Student: How does a small helical binder grip a surface where greasy side chains lie among positive charges? My target is a cation transporter, or possibly one domain of it.

Target sequence: MDITAEKLVELGRYFSIIHHIKGRIRLRVNPKIKCHGESVSLQDIEALPQKIEGIKSIKINKIVGSLTIEYDAHIFPDHLWKDLVHGENLEELVSMITRLSKEFI

Starting minibinder: SEEEELALAIAAQEELFEAVPDDADEEEAVRALRRLLRRHGRRYYRAARRFFPFISDEFFDELEKYVQ

Structure prediction before any mutation:
Amino acid sequence: MDITAEKLVELGRYFSIIHHIKGRIRLRVNPKIKCHGESVSLQDIEALPQKIEGIKSIKINKIVGSLTIEYDAHIFPDHLWKDLVHGENLEELVSMITRLSKEFI
Amino acid sequence: SEEEELALAIAAQEELFEAVPDDADEEEAVRALRRLLRRHGRRYYRAARRFFPFISDEFFDELEKYVQ
């Protein structure tokens, strides 16, 4: 099932920031995500650079459950990642991710 | 119980994060996971198999030979 902007924002609470510099962020997925219904698949994550403008690449370390994301900070403001993992400004996050989707209408 | 296994999976992931350098490749991370499973045994193996978000059941089948 394809992941939506709303689902991505909902799942943000299961991620934590390991390391963050401008244009590159490293996230950890909490195993608790498996307890709450839908999980994020590797396929869905690997497709994100193609679906969302500003996401350049995603490198997944499957073993430790981490993601390293390179992004265009001119398109994705750095502070949005903290909002995502802290569950803040969620409506604004959904709106921005929806606008950046390659399925803009 | 699910809560006990989840707690073990979280602990296992934390130990892996401490043992695996930020710039490690997948092979290095796999070696760290093998060492963790060898050190802790079947309870950690079952918990990780159930809750690690991205590792397939087939991959865990291969890891079972490292479990104490």

Tutor: It must cover the hydrocarbon without burying unpaired charges. The target presents I63 and V64 on a loop, P31 on a helix, and R26 and R28 on a strand. The binder starts with L16, V20, A29, V30 and L33 against that loop, and acidic residues facing the arginines. All structures and changes in binding here are computed, not measured.

Student: What happens with L16E and A29S?

Tutor: The design ranks far lower. Binder L16 originally rests against target I63 and V64, and binder A29 against I63. The variant has no reliable placement, but putting a charge and a hydroxyl against hydrocarbon is a plausible cause.

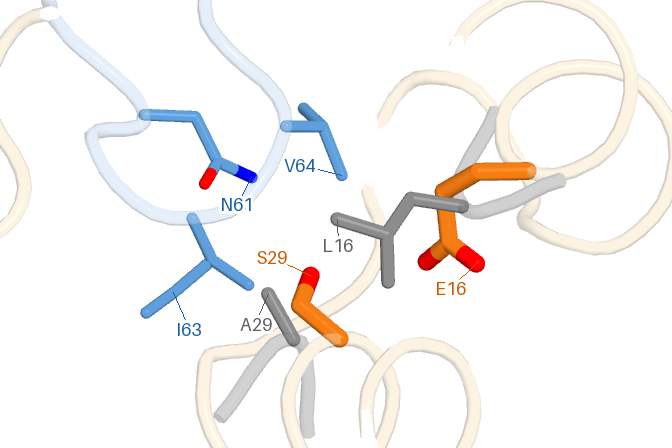
Binder mutations L16E and A29S near target N61, I63 and V64, with old side chains gray, new ones orange and target residues blue. These views use one predicted model apiece and draw its polar contacts as dashes; only those that persist from model to model count as bonds in the text.

Student: And E14D with V30A?

Tutor: The modelled interface improves, and this becomes the current lead. The shorter acid at binder position 14 keeps its salt bridge to target R28, while A30 only grazes target I63. Binder A24 and E26 gain hydrogen bonds to target N61 and the K62 backbone, respectively. Less bulk may let the binder settle against that loop, though neither mutation is isolated.

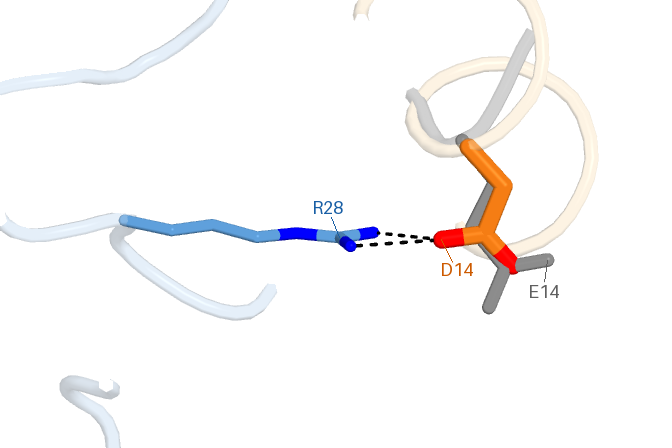
Binder E14D beside target R28.

Student: What do E26Q and A29M do to that lead?

Tutor: They are predicted to destabilize the complex greatly. Binder Q26 loses the glutamate's hydrogen bond and close fit along target N61 to I63. M29 reaches target V64 as well as I63, but binder L16 leaves I63 and V20 leaves V64, suggesting that methionine crowds its neighbors.

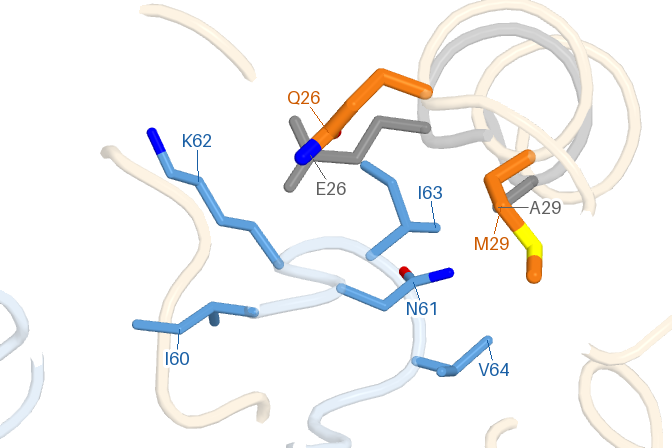
Binder E26Q and A29M along target I60 to V64.

Student: How about A9I and F59K?

Tutor: That pair underperforms badly in silico. I9, on the binder's first helix, meets target P31 more fully than alanine does. However, K59 on the fourth helix loses phenylalanine's contact with target I63, and binder L16 leaves both I63 and V64. The added bulk may shift the first helix.

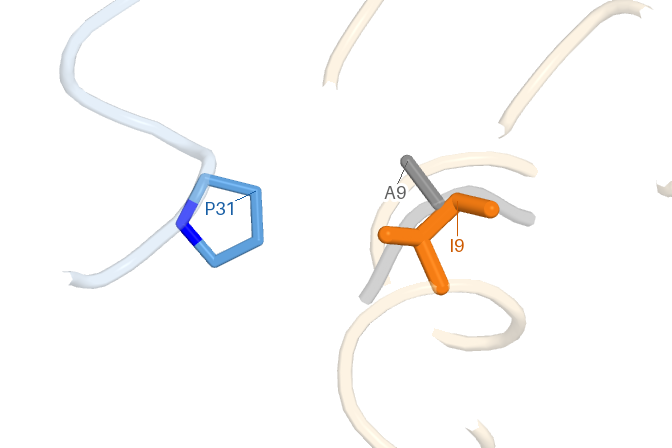
Binder A9I beside target P31.

Student: Where do L6H and F52G rank?

Tutor: Far below the current lead. Binder L6 spans target P31, K32 and C35, whereas histidine retains only K32 and hydrogen-bonds to N30. Binder G52 preserves the backbone bond to target K34, yet nearby F54 loses target I60 and L67. Glycine's flexibility could loosen that binder loop.

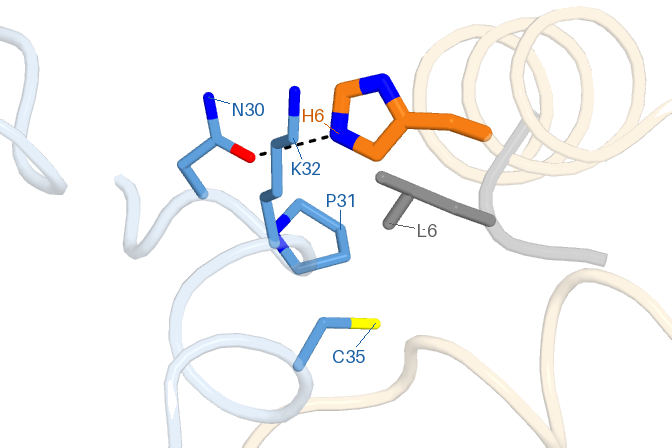
Binder L6H near target N30, P31, K32 and C35.

Student: What about I10F with L33D?

Tutor: The modelled interface deteriorates severely, leaving no dependable arrangement to inspect. In the lead, binder I10 sits on target P31 and binder L33 on target I63. Aspartate is costly to strip of water beside an isoleucine, although the larger ring at position 10 might also interfere.

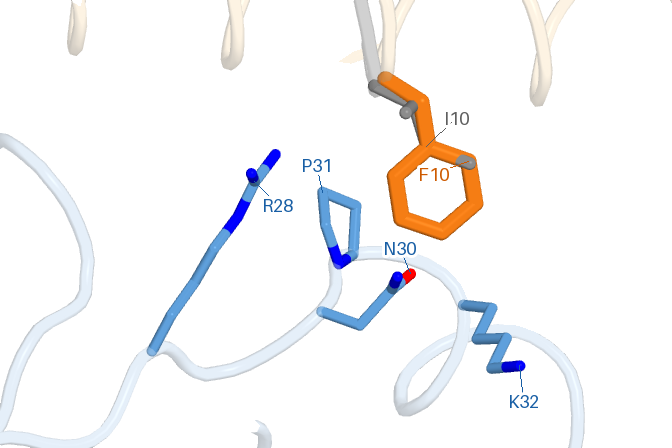
Binder I10F, laid onto the earlier design's pose, near target R28, N30, P31 and K32.

Student: Suppose the step is D25E and F52A.

Tutor: It ranks lower. Binder D25 only brushes target N61, and glutamate finds no lasting partner. A52, in another binder loop, loses the backbone bond to target K34, and binder A24 loses its bond to N61. Since alanine has the same backbone groups, a shifted loop seems likely.

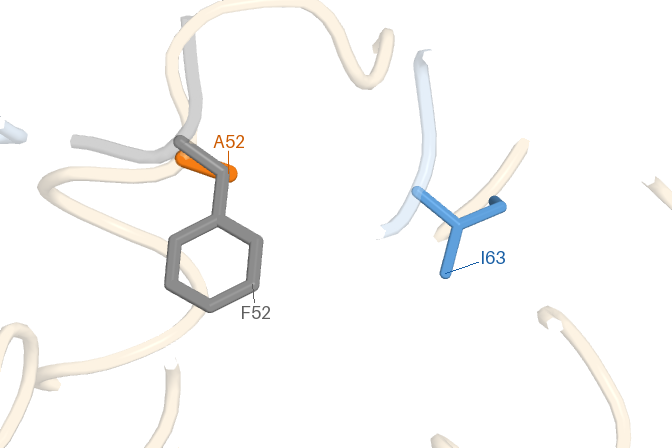
Binder F52A, shown with target I63.

Student: How do Q13Y and A30R fare?

Tutor: They underperform in silico. Binder Q13 hydrogen-bonds to target R28 and the backbones of V29 and V64. Tyrosine adds packing against V64 but gives up the V29 bond. Binder R30 hardly reaches target I63, and binder A24 and E26 lose their hold on target N61, perhaps displaced by its bulk.

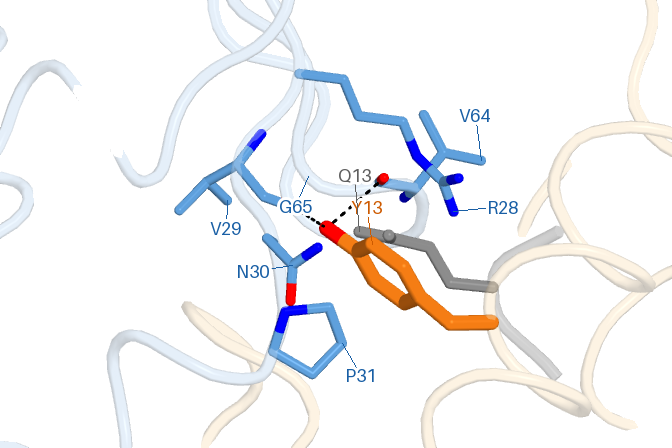
Binder Q13Y near target R28 to P31, V64 and G65.

Student: What comes of D22N and A29M?

Tutor: The prediction is a less stable complex. In the binder's first loop, neutral N22 still hydrogen-bonds to target R26 but loses the salt bridge and the bond to target H19. Binder M29 again reaches target V64 while binder L16 and V20 lose contacts, which strengthens the case for crowding.

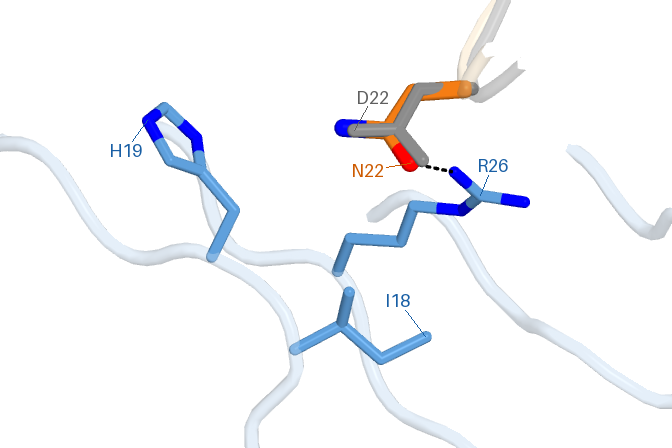
Binder D22N near target I18, H19 and R26.

Student: And E26F with F59I?

Tutor: The ranking is essentially unchanged, so the lead stays. Binder F26 lies against target I63 but abandons N61 and K62, while binder I59 makes no persistent contact. The ring may compensate by covering hydrocarbon, though the contacts don't explain why so much loss is tolerated.

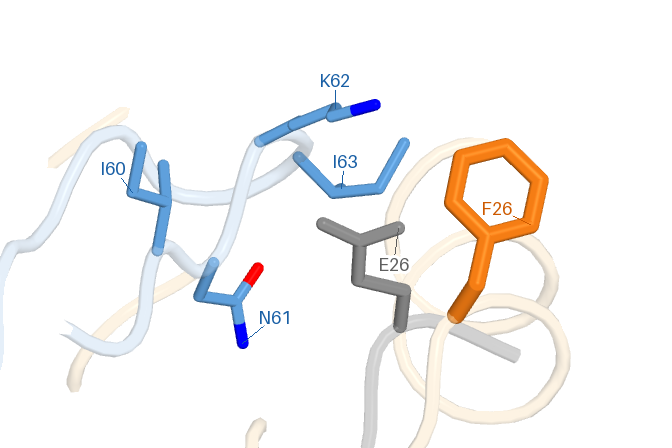
Binder E26F along target I60 to I63.

Student: What follows from L16F and F17Q?

Tutor: A large predicted destabilization. Binder F16 still meets target I63 and V64. Binder F17, however, covers target I18, R28, V64 and S66, and glutamine keeps only R28, adding a hydrogen bond there. Binder D22 also loses its salt bridge. That hydrogen bond probably cannot replace a broad aromatic surface, but F16 may share the blame.

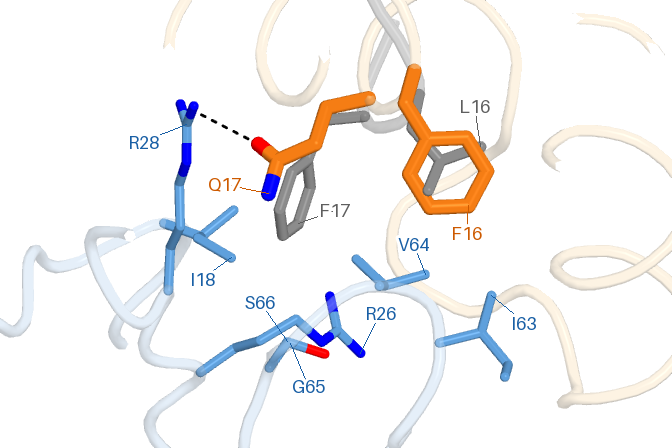
Binder L16F and F17Q near target I18, R26, R28 and I63 to S66.

Student: What if L16F comes with E26Q instead?

Tutor: This also ranks far lower, with no trustworthy pose. Both binder positions normally contact the target loop around I63. Each mutation appears in another poor pair, so either a bulky ring at 16 or the amide at 26 could be responsible.

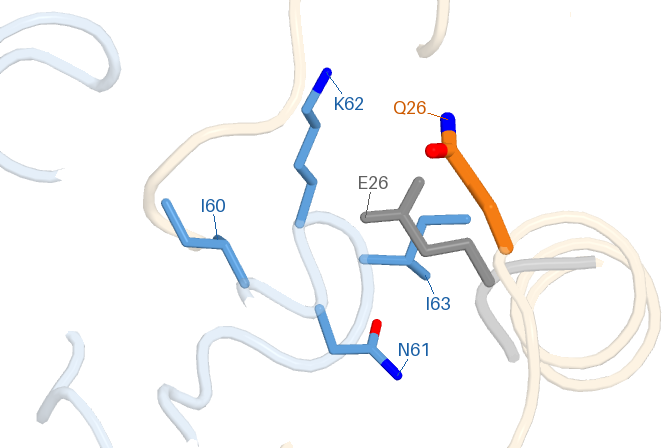
Binder E26Q with target I60 to I63.

Student: How does the model treat Q13E and L16M?

Tutor: The interface deteriorates sharply. Binder E13 forms a salt bridge with target R28 but loses the bonds to the V29 and V64 backbones. Unlike glutamine, a carboxylate cannot donate hydrogen bonds, which may explain that. Binder M16 meanwhile loses target V64 and scarcely meets I63.

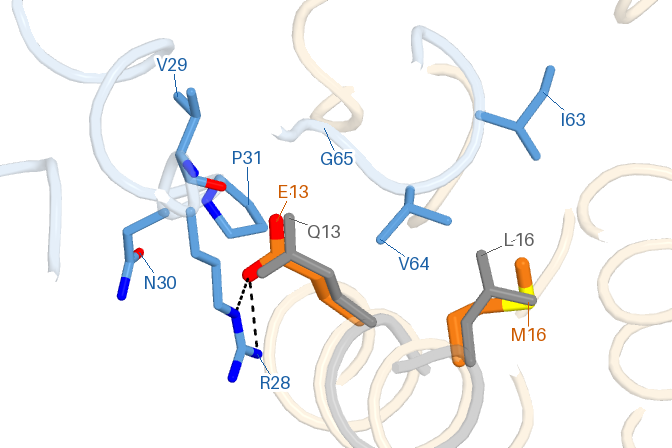
Binder Q13E and L16M near target R28 to P31 and I63 to G65.

Student: And D14M with A29G?

Tutor: The design ranks lower. Binder M14 lies along target R28 without the acid's charge pairing. Binder G29 largely loses target I63, and binder L16 loses I63 and V64. Removing alanine's methyl may leave a gap and weaken the second helix.

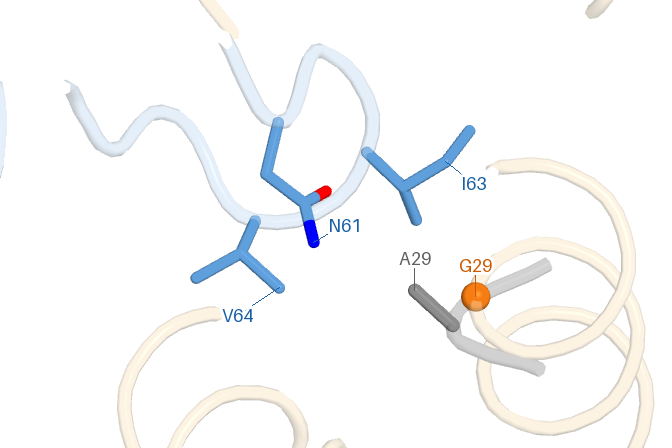
Binder A29G near target N61, I63 and V64.

Student: What do D22E and E26Y change?

Tutor: In rank, very little, and neither is kept. The longer binder E22 moves its salt bridge from target R26 to R24 while still lying against R26. Binder Y26, like phenylalanine earlier, rests on target I63 alone. Both look like workable exchanges.

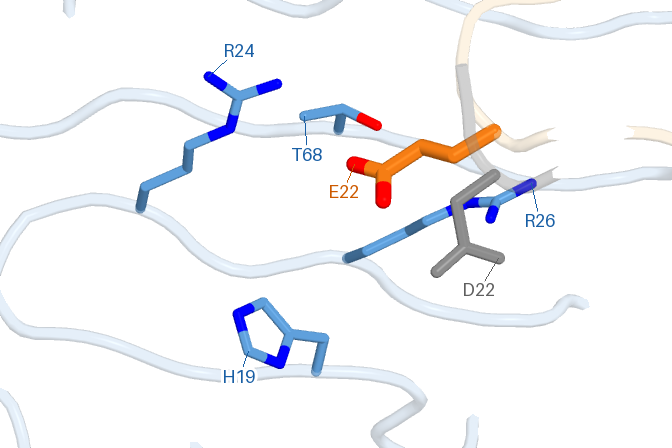
Binder D22E near target H19, R24, R26 and T68.

Student: How about V20A and A29I?

Tutor: They underperform by a wide margin in silico. Binder A20 no longer holds target V64. Binder I29 keeps target I63, but the hydrogen bonds from binder A24 and E26 disappear. A branched side chain may prop the second helix away from the target loop.

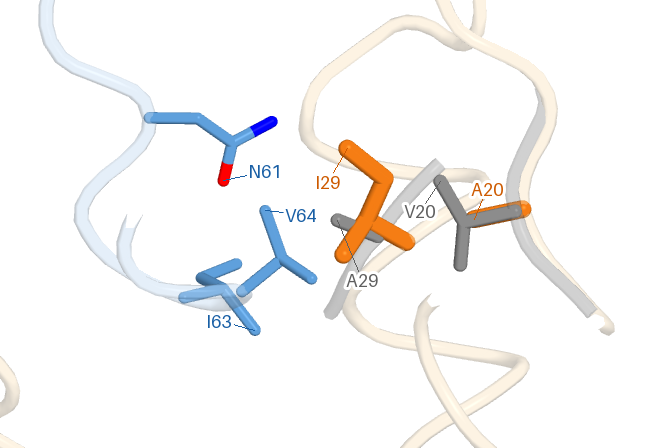
Binder V20A and A29I near target N61, I63 and V64.

Student: What about A9T with a return to valine, A30V?

Tutor: The complex is predicted to be much less stable. Binder T9 and V30 sit more fully on target P31 and I63, and binder E26 gains a salt bridge to target K62. Yet binder A24 and E26 lose target N61, and L16 loses V64. Local gains may come at the expense of the overall fit.

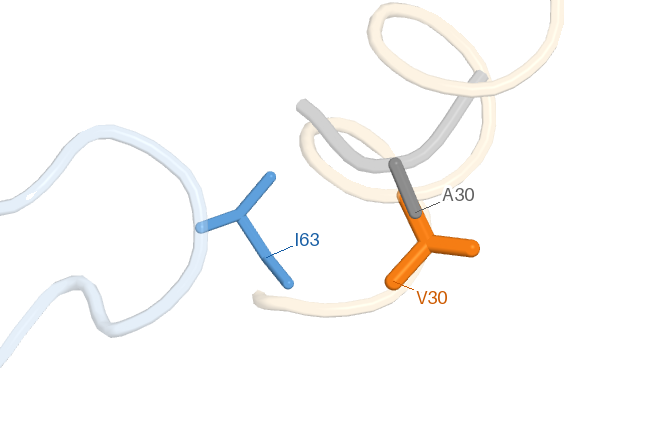
Binder A30V beside target I63.

Student: And I10N with Q13W?

Tutor: The modelled interface holds about level, so the lead stands. Binder N10 gives up most of isoleucine's contact with target P31. Binder W13 spreads across target R28, P31, V64 and G65 and retains the V29 backbone bond. Its broad ring may offset the losses, including binder D14's salt bridge.

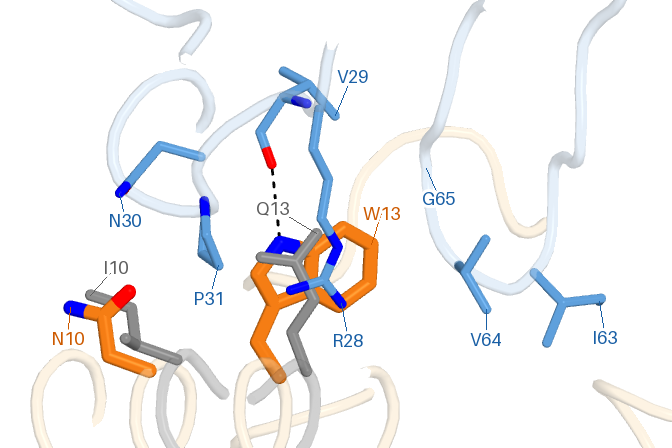
Binder I10N and Q13W near target R28 to P31 and I63 to G65.

Student: What is the effect of E2A and F59R?

Tutor: This variant outperforms the current lead in silico and replaces it. Binder A2 loses glutamate's faint contact with target C35, binder L6 also leaves C35, and R59 only skims target I63. These contacts don't explain the gain, and neither mutation can claim it alone.

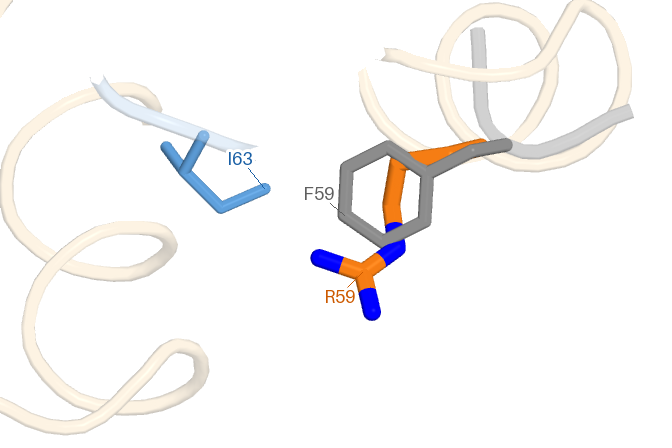
Binder F59R beside target I63.

Student: Which design is best overall?

Tutor: That one, carrying E2A, E14D, V30A and F59R. It ranks far above the start, with a confidently predicted interface in which binder A30 now rests against target I63.

Final minibinder: SAEEELALAIAAQDELFEAVPDDADEEEAARALRRLLRRHGRRYYRAARRFFPFISDERFDELEKYVQ

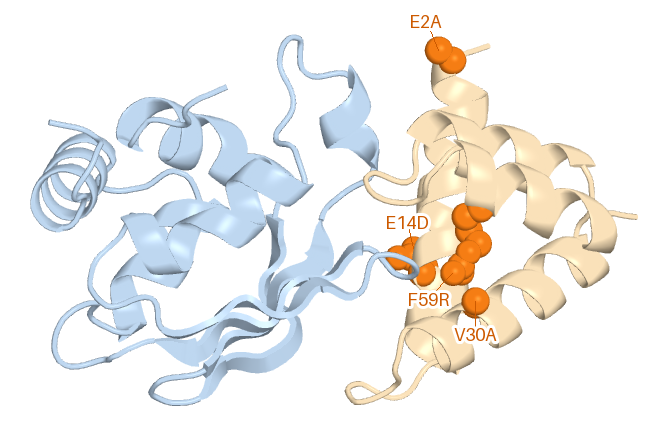
The final complex, with the target pale blue, the binder pale orange and side chains that differ from the start as orange spheres.

Student: So what does this target want?

Tutor: With the caution that mutations come in pairs, the predictions favor closely fitted hydrocarbon around target I63 and V64: binder L16, V20 and L33, with small alanines at 29 and 30. Binder F17 covers the surface by target I18, and L6 and I10 cover target P31. Binder F54, never varied, meets target V29, L42, I45 and I60.

For polar contacts, they favor acids at binder 14 and 22 facing the target's arginines, and glutamine at 13 bonding to target backbone, although tryptophan is tolerated there alongside I10N. Binder 26 accepts glutamate or an aromatic ring, while both designs with glutamine there rank far lower.

They disfavor acids at binder 13, 16 or 33, replacing F17 with an amide, and extra bulk at 9, 29 or 30. An added contact often accompanies losses nearby, so judge each side chain by how the whole interface fits.